# Nanobody mutations against a polymerase beta nucleotidyltransferase domain protein

The target is a polymerase beta nucleotidyltransferase domain-containing protein from Verrucomicrobiota, and the sequence used may be a single domain of it.

Target sequence: MNALIQSDFMEMNRTTYDWPRPGRISRKEQLEAASEGARLLYAAGANRVWLFGSVAKGQMLGVHSDFDFATEDLPPERYFGCLGALLQRLPLPVDLVELESASETLRQRVLAEGIEMRHAD

The site combines a helical face bearing aromatic and aliphatic side chains with neighbouring strands and loops that carry several acidic residues. The binder is a 124-residue nanobody, numbered sequentially along its chain rather than by an antibody scheme.

Starting nanobody: QVQLVESGGGLVQAGDSLRVSCAGSGFTGSIYSVGWFRQAPGKEREFVASIIGESNTNYADSVRGRFTISRDNAESMMYLQMNSLKPEDTAVYYCAAILSSRTRGGGSEKKPYWGQGTQVTVSS

Structure prediction before any mutation:
Amino acid sequence: MNALIQSDFMEMNRTTYDWPRPGRISRKEQLEAASEGARLLYAAGANRVWLFGSVAKGQMLGVHSDFDFATEDLPPERYFGCLGALLQRLPLPVDLVELESASETLRQRVLAEGIEMRHAD
Amino acid sequence: QVQLVESGGGLVQAGDSLRVSCAGSGFTGSIYSVGWFRQAPGKEREFVASIIGESNTNYADSVRGRFTISRDNAESMMYLQMNSLKPEDTAVYYCAAILSSRTRGGGSEKKPYWGQGTQVTVSS
């Protein structure tokens, strides 16, 4: 194993060792992370942002849980930039849905079951 | 199964150019959008560039003016041309793509597929 790989392994282990495990993130930590994610999306130009899925419902999170965000009017060219920033900042994987291209079924589920996130203070 | 496979990475000198490619397979229809990401040792994966269609591009500030994202009009091929390479560009480069999905009365999801990455190393 070369020195570069070994150095990265030690750095990653130290960072991972300090972070909460995905199935053990408290409800408060989940909501704080969701709020940070929404602020990111609003700053990128989204007009409305929802959190939906298991985190929004307050359900028990497993190893396959992720943050599910939906946006209205996010500039399409910023989608991957936003996805990248969310993946870097949030403690779980992220799904990001643009409502304009979502199925009617998914759109209605987001609107019925999602939490519309507050704009920045 | 949908696959994205990056290629074209390698070892180059600072100031050189390199083109990495991403080949998509295992799907019907077209690619809606493409993103390139990179992950340097000990760092988080970061956004590099994206393209929607043929010309709607966005770039991270660290690469703007040096990198160009493009795609082949007739193919499931996507490219990142990297000019004026610097040692800090050393990373594994990943492509991501959102496919155009066809609604069959149930709906579609816009989730990216990810490649496995290609290593780019820039020595000084």

Every structure and binding outcome here comes from computation, not experiment. Each mutant is made from the incumbent, the best design so far, and compared with it.

Mutant 1. S50W puts tryptophan in place of CDR2 Ser50, which rests against target Phe80. The mutant is predicted to bind far worse. No reliable pose emerges, probably because the indole ring needs much more room than serine leaves beside Phe80.

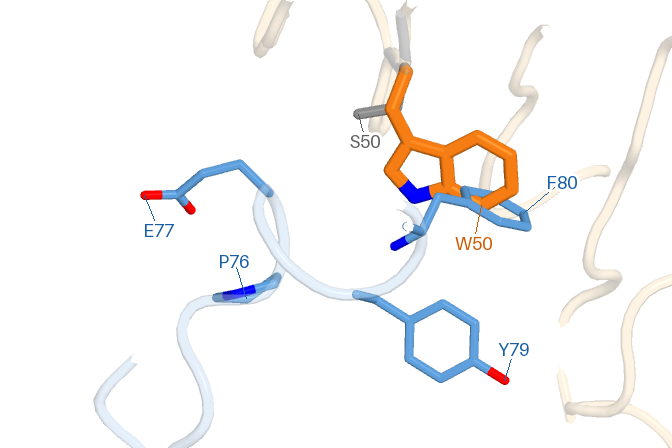
S50W overlaid on the earlier pose near target Pro76, Glu77, Tyr79 and Phe80, with the old side chain gray, the new one orange and target residues blue. These views use one predicted model apiece and draw its polar contacts as dashes; the text goes by what most predictions agree on, which may be fewer bonds.

Mutant 2. G107D changes CDR3 Gly107, which has no consistent contact with the target. Predicted binding is far worse, and the nanobody cannot be placed with confidence. Contacts do not explain this, though the loop may need a backbone shape that glycine adopts easily.

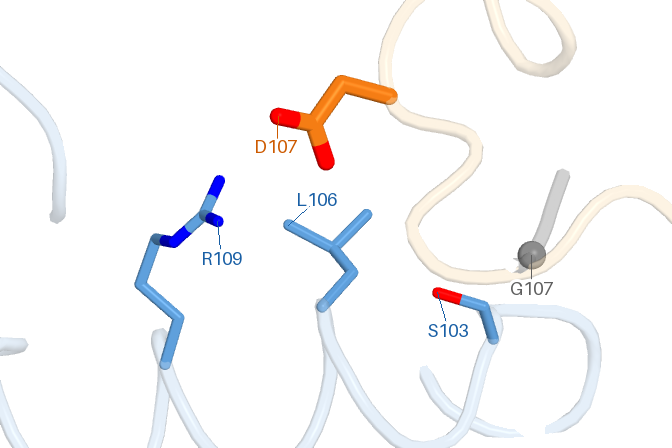
G107D overlaid on the earlier pose, with target Ser103, Leu106 and Arg109.

Mutant 3. A97G removes the methyl group of CDR3 Ala97, which only grazes target Phe80. This mutant is predicted to bind worse. Gly97 keeps no regular contact, the pose shifts, and binder Lys111 loses its salt bridge to target Asp95. A more flexible loop base may unsettle residues further along CDR3.

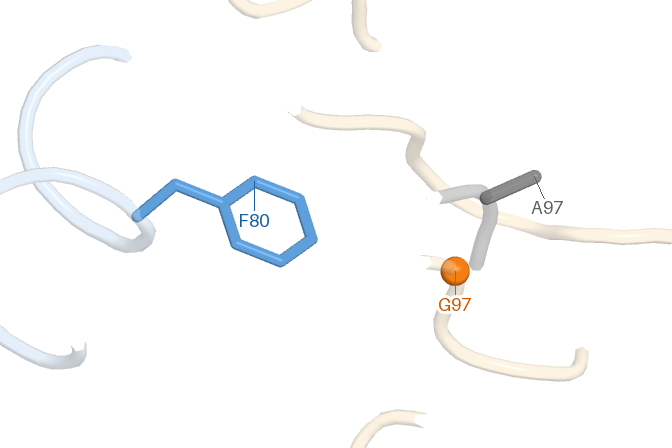
A97G beside target Phe80.

Mutant 4. N58Y replaces CDR2 Asn58, in marginal contact with target Glu77. With tyrosine, the nanobody is predicted to bind far worse. Its placement becomes uncertain, and the ring may be too large for this edge of the interface.

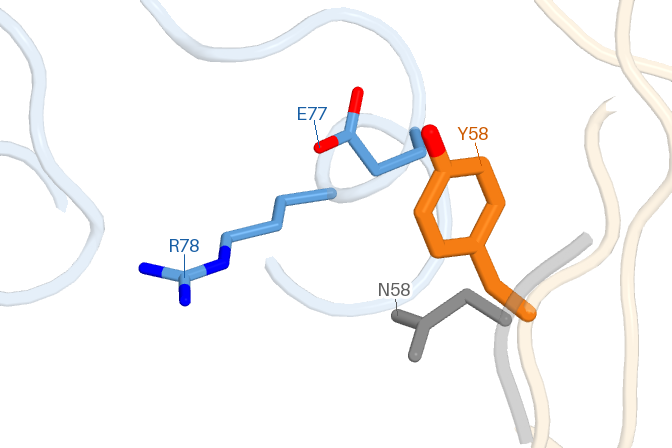
N58Y overlaid on the earlier pose, with target Glu77 and Arg78.

Mutant 5. S108L puts leucine at CDR3 Ser108, which makes no lasting target contact. The prediction is far worse binding, without a dependable pose. No lost contact accounts for it, but a larger, hydrophobic residue might alter how the loop folds.

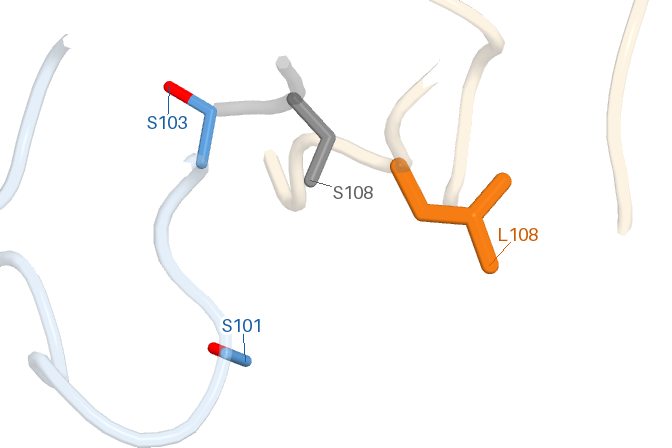
S108L overlaid on the earlier pose, with target Ser101 and Ser103.

Mutant 6. N56H exchanges CDR2 Asn56, which lies against target Glu77, for histidine. The mutant is predicted to bind far worse. Its pose is too uncertain to assign contacts, but the bulkier imidazole may fit poorly where the amide sat.

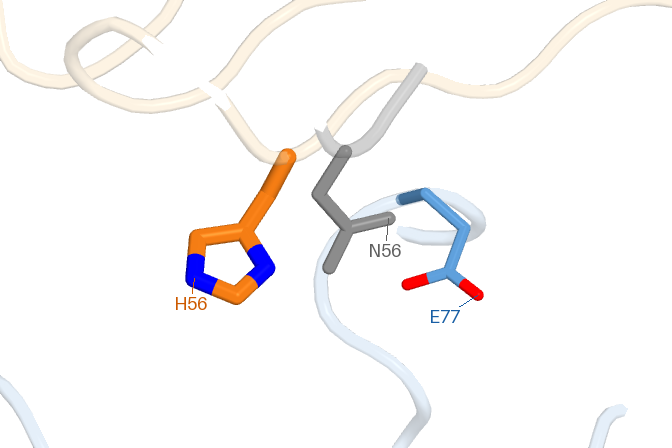
N56H beside target Glu77.

Mutant 7. S33F adds a phenyl ring at CDR1 Ser33, which just brushes target Phe80. Binding is predicted to be far worse, and no clear pose results. Aromatic rings can pack well together, but this one probably crowds the space that Phe80 occupies.

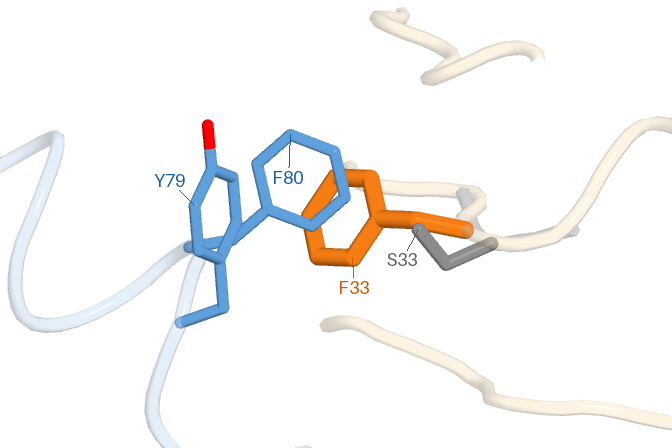
S33F overlaid on the earlier pose, with target Tyr79 and Phe80.

Mutant 8. P112M replaces CDR3 Pro112, which nestles against target Phe80 and Leu83. The methionine version is predicted to bind worse and has no trustworthy pose. Methionine remains hydrophobic, so the loss suggests that proline's compact shape or backbone restraint matters.

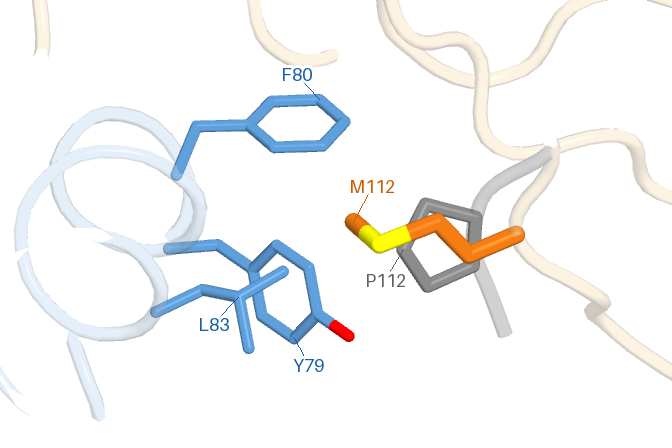
P112M overlaid on the earlier pose, with target Tyr79, Phe80 and Leu83.

Mutant 9. S108T adds a methyl group to binder Ser108, again a residue without a regular target partner. It is predicted to bind far worse, with no settled placement. Contacts offer no explanation. Since threonine keeps the hydroxyl and still fares as leucine does, added bulk may be the shared problem.

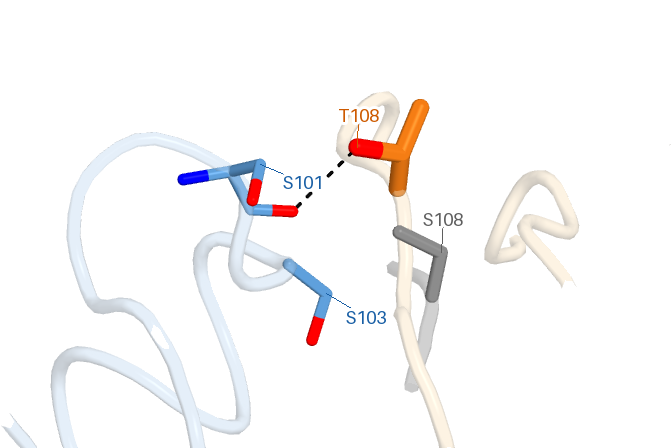
S108T with target Ser101 and Ser103.

Mutant 10. G35M gives a side chain to CDR1 Gly35, which lightly touches target Phe80. Far worse binding is predicted, and the complex is poorly defined. Methionine probably fills a hollow that glycine leaves for the target's ring.

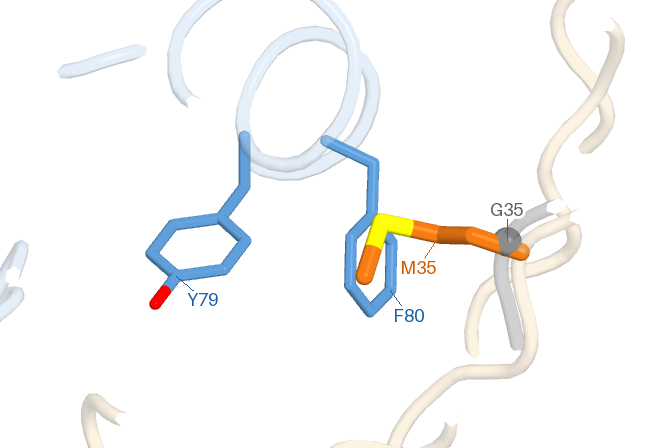
G35M overlaid on the earlier pose, with target Tyr79 and Phe80.

Mutant 11. P112S puts serine at binder Pro112, the neighbour of target Phe80 and Leu83. This nanobody is predicted to bind far worse and lacks a reliable pose. Serine gives up both the nonpolar ring and its backbone restraint, which may be why it costs more than methionine.

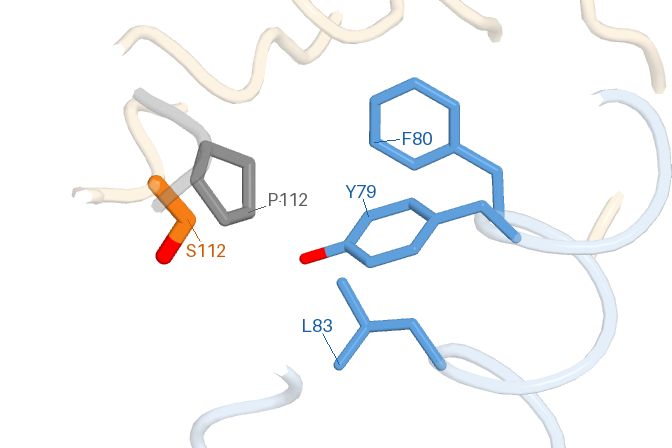
P112S overlaid on the earlier pose, with target Tyr79, Phe80 and Leu83.

Mutant 12. G106D introduces aspartate at CDR3 Gly106, which skims target Ser103 and Thr105. The mutant is predicted to bind better and becomes the incumbent, so later mutants carry G106D. Asp106 has no consistent target contact, leaving the gain unexplained by the interface. An effect on the loop's shape or flexibility is possible.

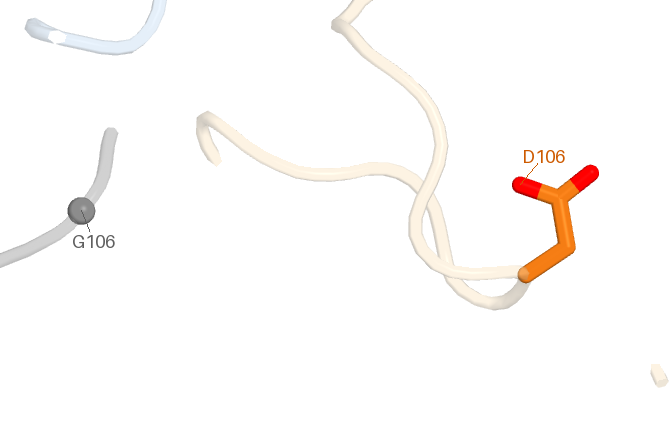
G106D with the old binder overlaid on the new pose and no target residue close enough to draw.

Mutant 13. P112A substitutes alanine for binder Pro112, which in the new incumbent sits against target Tyr79 and Phe80. Predicted binding is far worse, with no convincing pose. Large, polar and small nonpolar replacements all lose ground, suggesting a need for proline's ring itself.

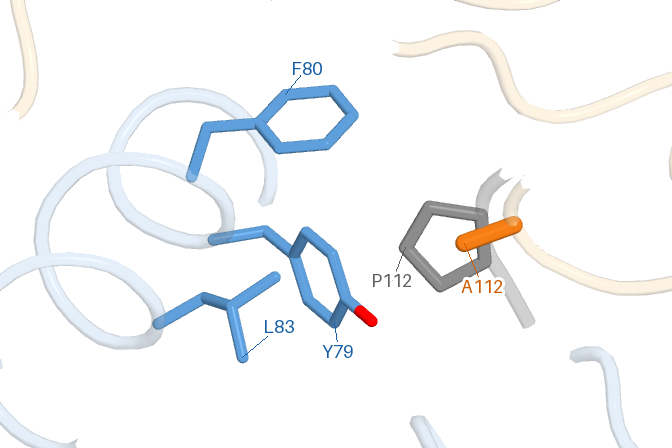
P112A overlaid on the earlier pose, with target Tyr79, Phe80 and Leu83.

Mutant 14. S50D places a negative charge at binder Ser50, in contact with target Phe80. The mutant is predicted to bind far worse. Asp50 still meets Phe80, and a shifted pose brings binder Tyr32, Lys110 and Pro112 against target Pro76, Val97 and Leu83, respectively. The cost of burying a carboxylate beside a phenyl ring probably outweighs these additions.

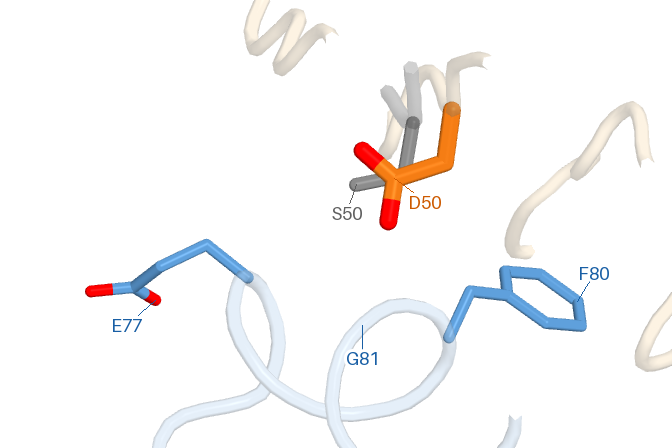
S50D with target Glu77, Phe80 and Gly81.

Mutant 15. I52D swaps CDR2 Ile52, which leans on target Pro76 and Glu77, for aspartate. Worse binding is predicted. The nanobody takes a different pose, in which Asp52 touches Glu77 but not Pro76. Lost nonpolar packing and repulsion between the two acids are likely causes.

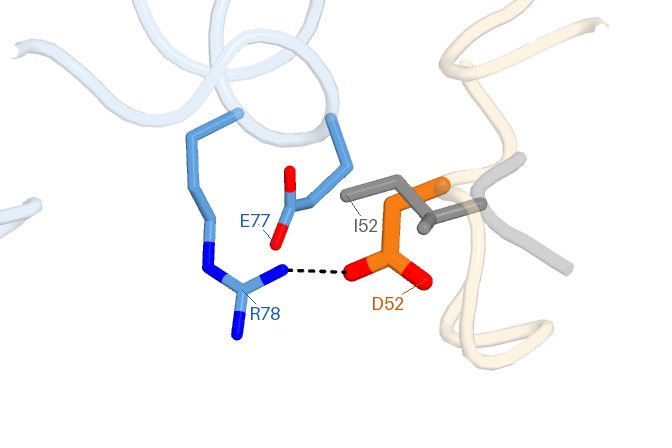
I52D with the old binder overlaid on the new pose, beside target Glu77 and Arg78.

Mutant 16. I98K puts lysine at CDR3 Ile98, which contacts target Tyr79 and Phe80. This mutant is predicted to bind better, and I98K joins G106D in the incumbent. Lys98 keeps both aromatic contacts and adds a salt bridge to target Glu98. The pose shifts: binder Glu109 gains a hydrogen bond to the backbone of target Ser103, while binder Lys110 gains packing against target Phe52 and a salt bridge to target Asp68. Lysine probably suits this position because its hydrocarbon stem can lie along the rings while its charged tip reaches the acid.

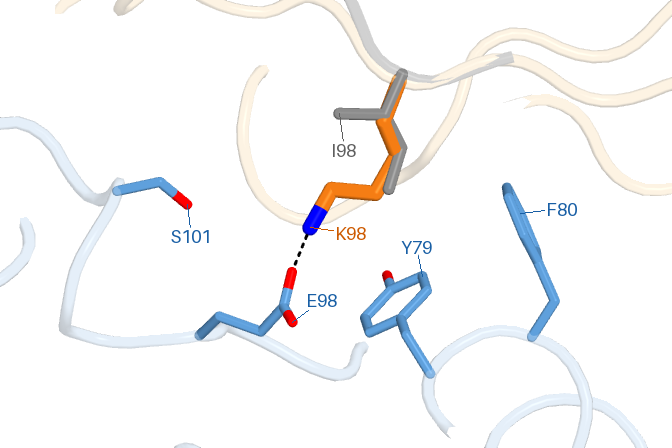
I98K with the old binder overlaid on the new pose, beside target Tyr79, Phe80, Glu98 and Ser101.

Mutant 17. K110R changes CDR3 Lys110, which touches target Phe52, Asp95, Val97 and Leu106, forms salt bridges with Asp68 and Asp95, and lies near the like-charged Arg109. The mutant is predicted to bind about as well, and the incumbent keeps lysine. Arg110 loses the Phe52 contact and the Asp95 salt bridge, retains the rest, and adds a backbone-to-backbone hydrogen bond with target Leu96. These changes seem to cancel.

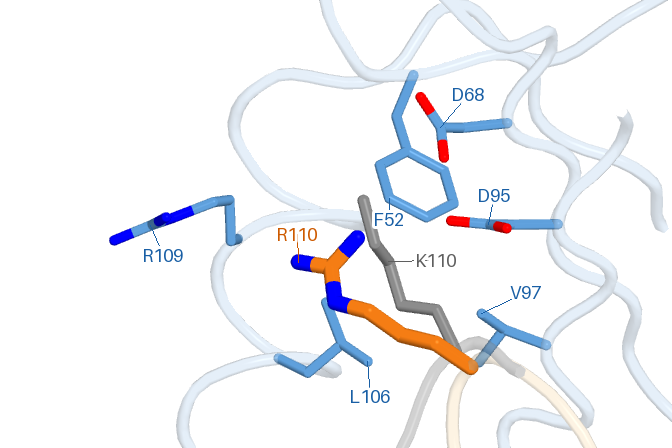
K110R with target Phe52, Asp68, Asp95, Val97, Leu106 and Arg109.

The best design overall carries G106D and I98K. It is predicted to bind far better than the starting nanobody, with moderate confidence in the modelled interface.

Final nanobody: QVQLVESGGGLVQAGDSLRVSCAGSGFTGSIYSVGWFRQAPGKEREFVASIIGESNTNYADSVRGRFTISRDNAESMMYLQMNSLKPEDTAVYYCAAKLSSRTRGDGSEKKPYWGQGTQVTVSS

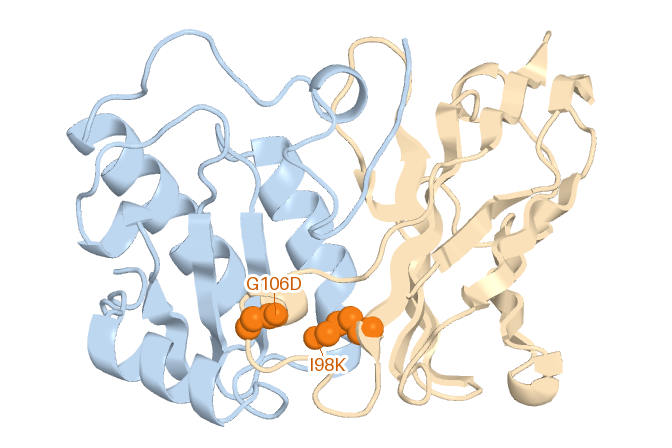
The final complex, with the target pale blue, the binder pale orange and the G106D and I98K side chains as orange spheres.

Against this target, the predictions favor a close-fitting pocket for Phe80, lined by binder Phe37, Phe47, Ser50, Ala96, Pro112 and the stem of Lys98. They favor keeping proline at 112, alanine at 97, and small residues at 33, 35 and 50, with neither tryptophan nor aspartate tolerated at 50. At the rim, nonpolar binder Ile52 covers target Pro76 and Glu77, and binder Asn58 hydrogen bonds to the Glu77 backbone. An acid at 52 and the rings tried at 56 and 58 are disfavored.

The predictions also favor long, positive CDR3 side chains facing the target's acids: binder Lys98 pairs with Glu98, Lys110 with Asp68 and Asp95, and Lys111 with Asp66 and Asp95. Arginine serves about equally at 110, and binder Glu109 adds hydrogen bonds to target Ser103. Even CDR3 positions without regular contacts matter: the predictions prefer aspartate at 106, but disfavor enlarging Gly107 or Ser108.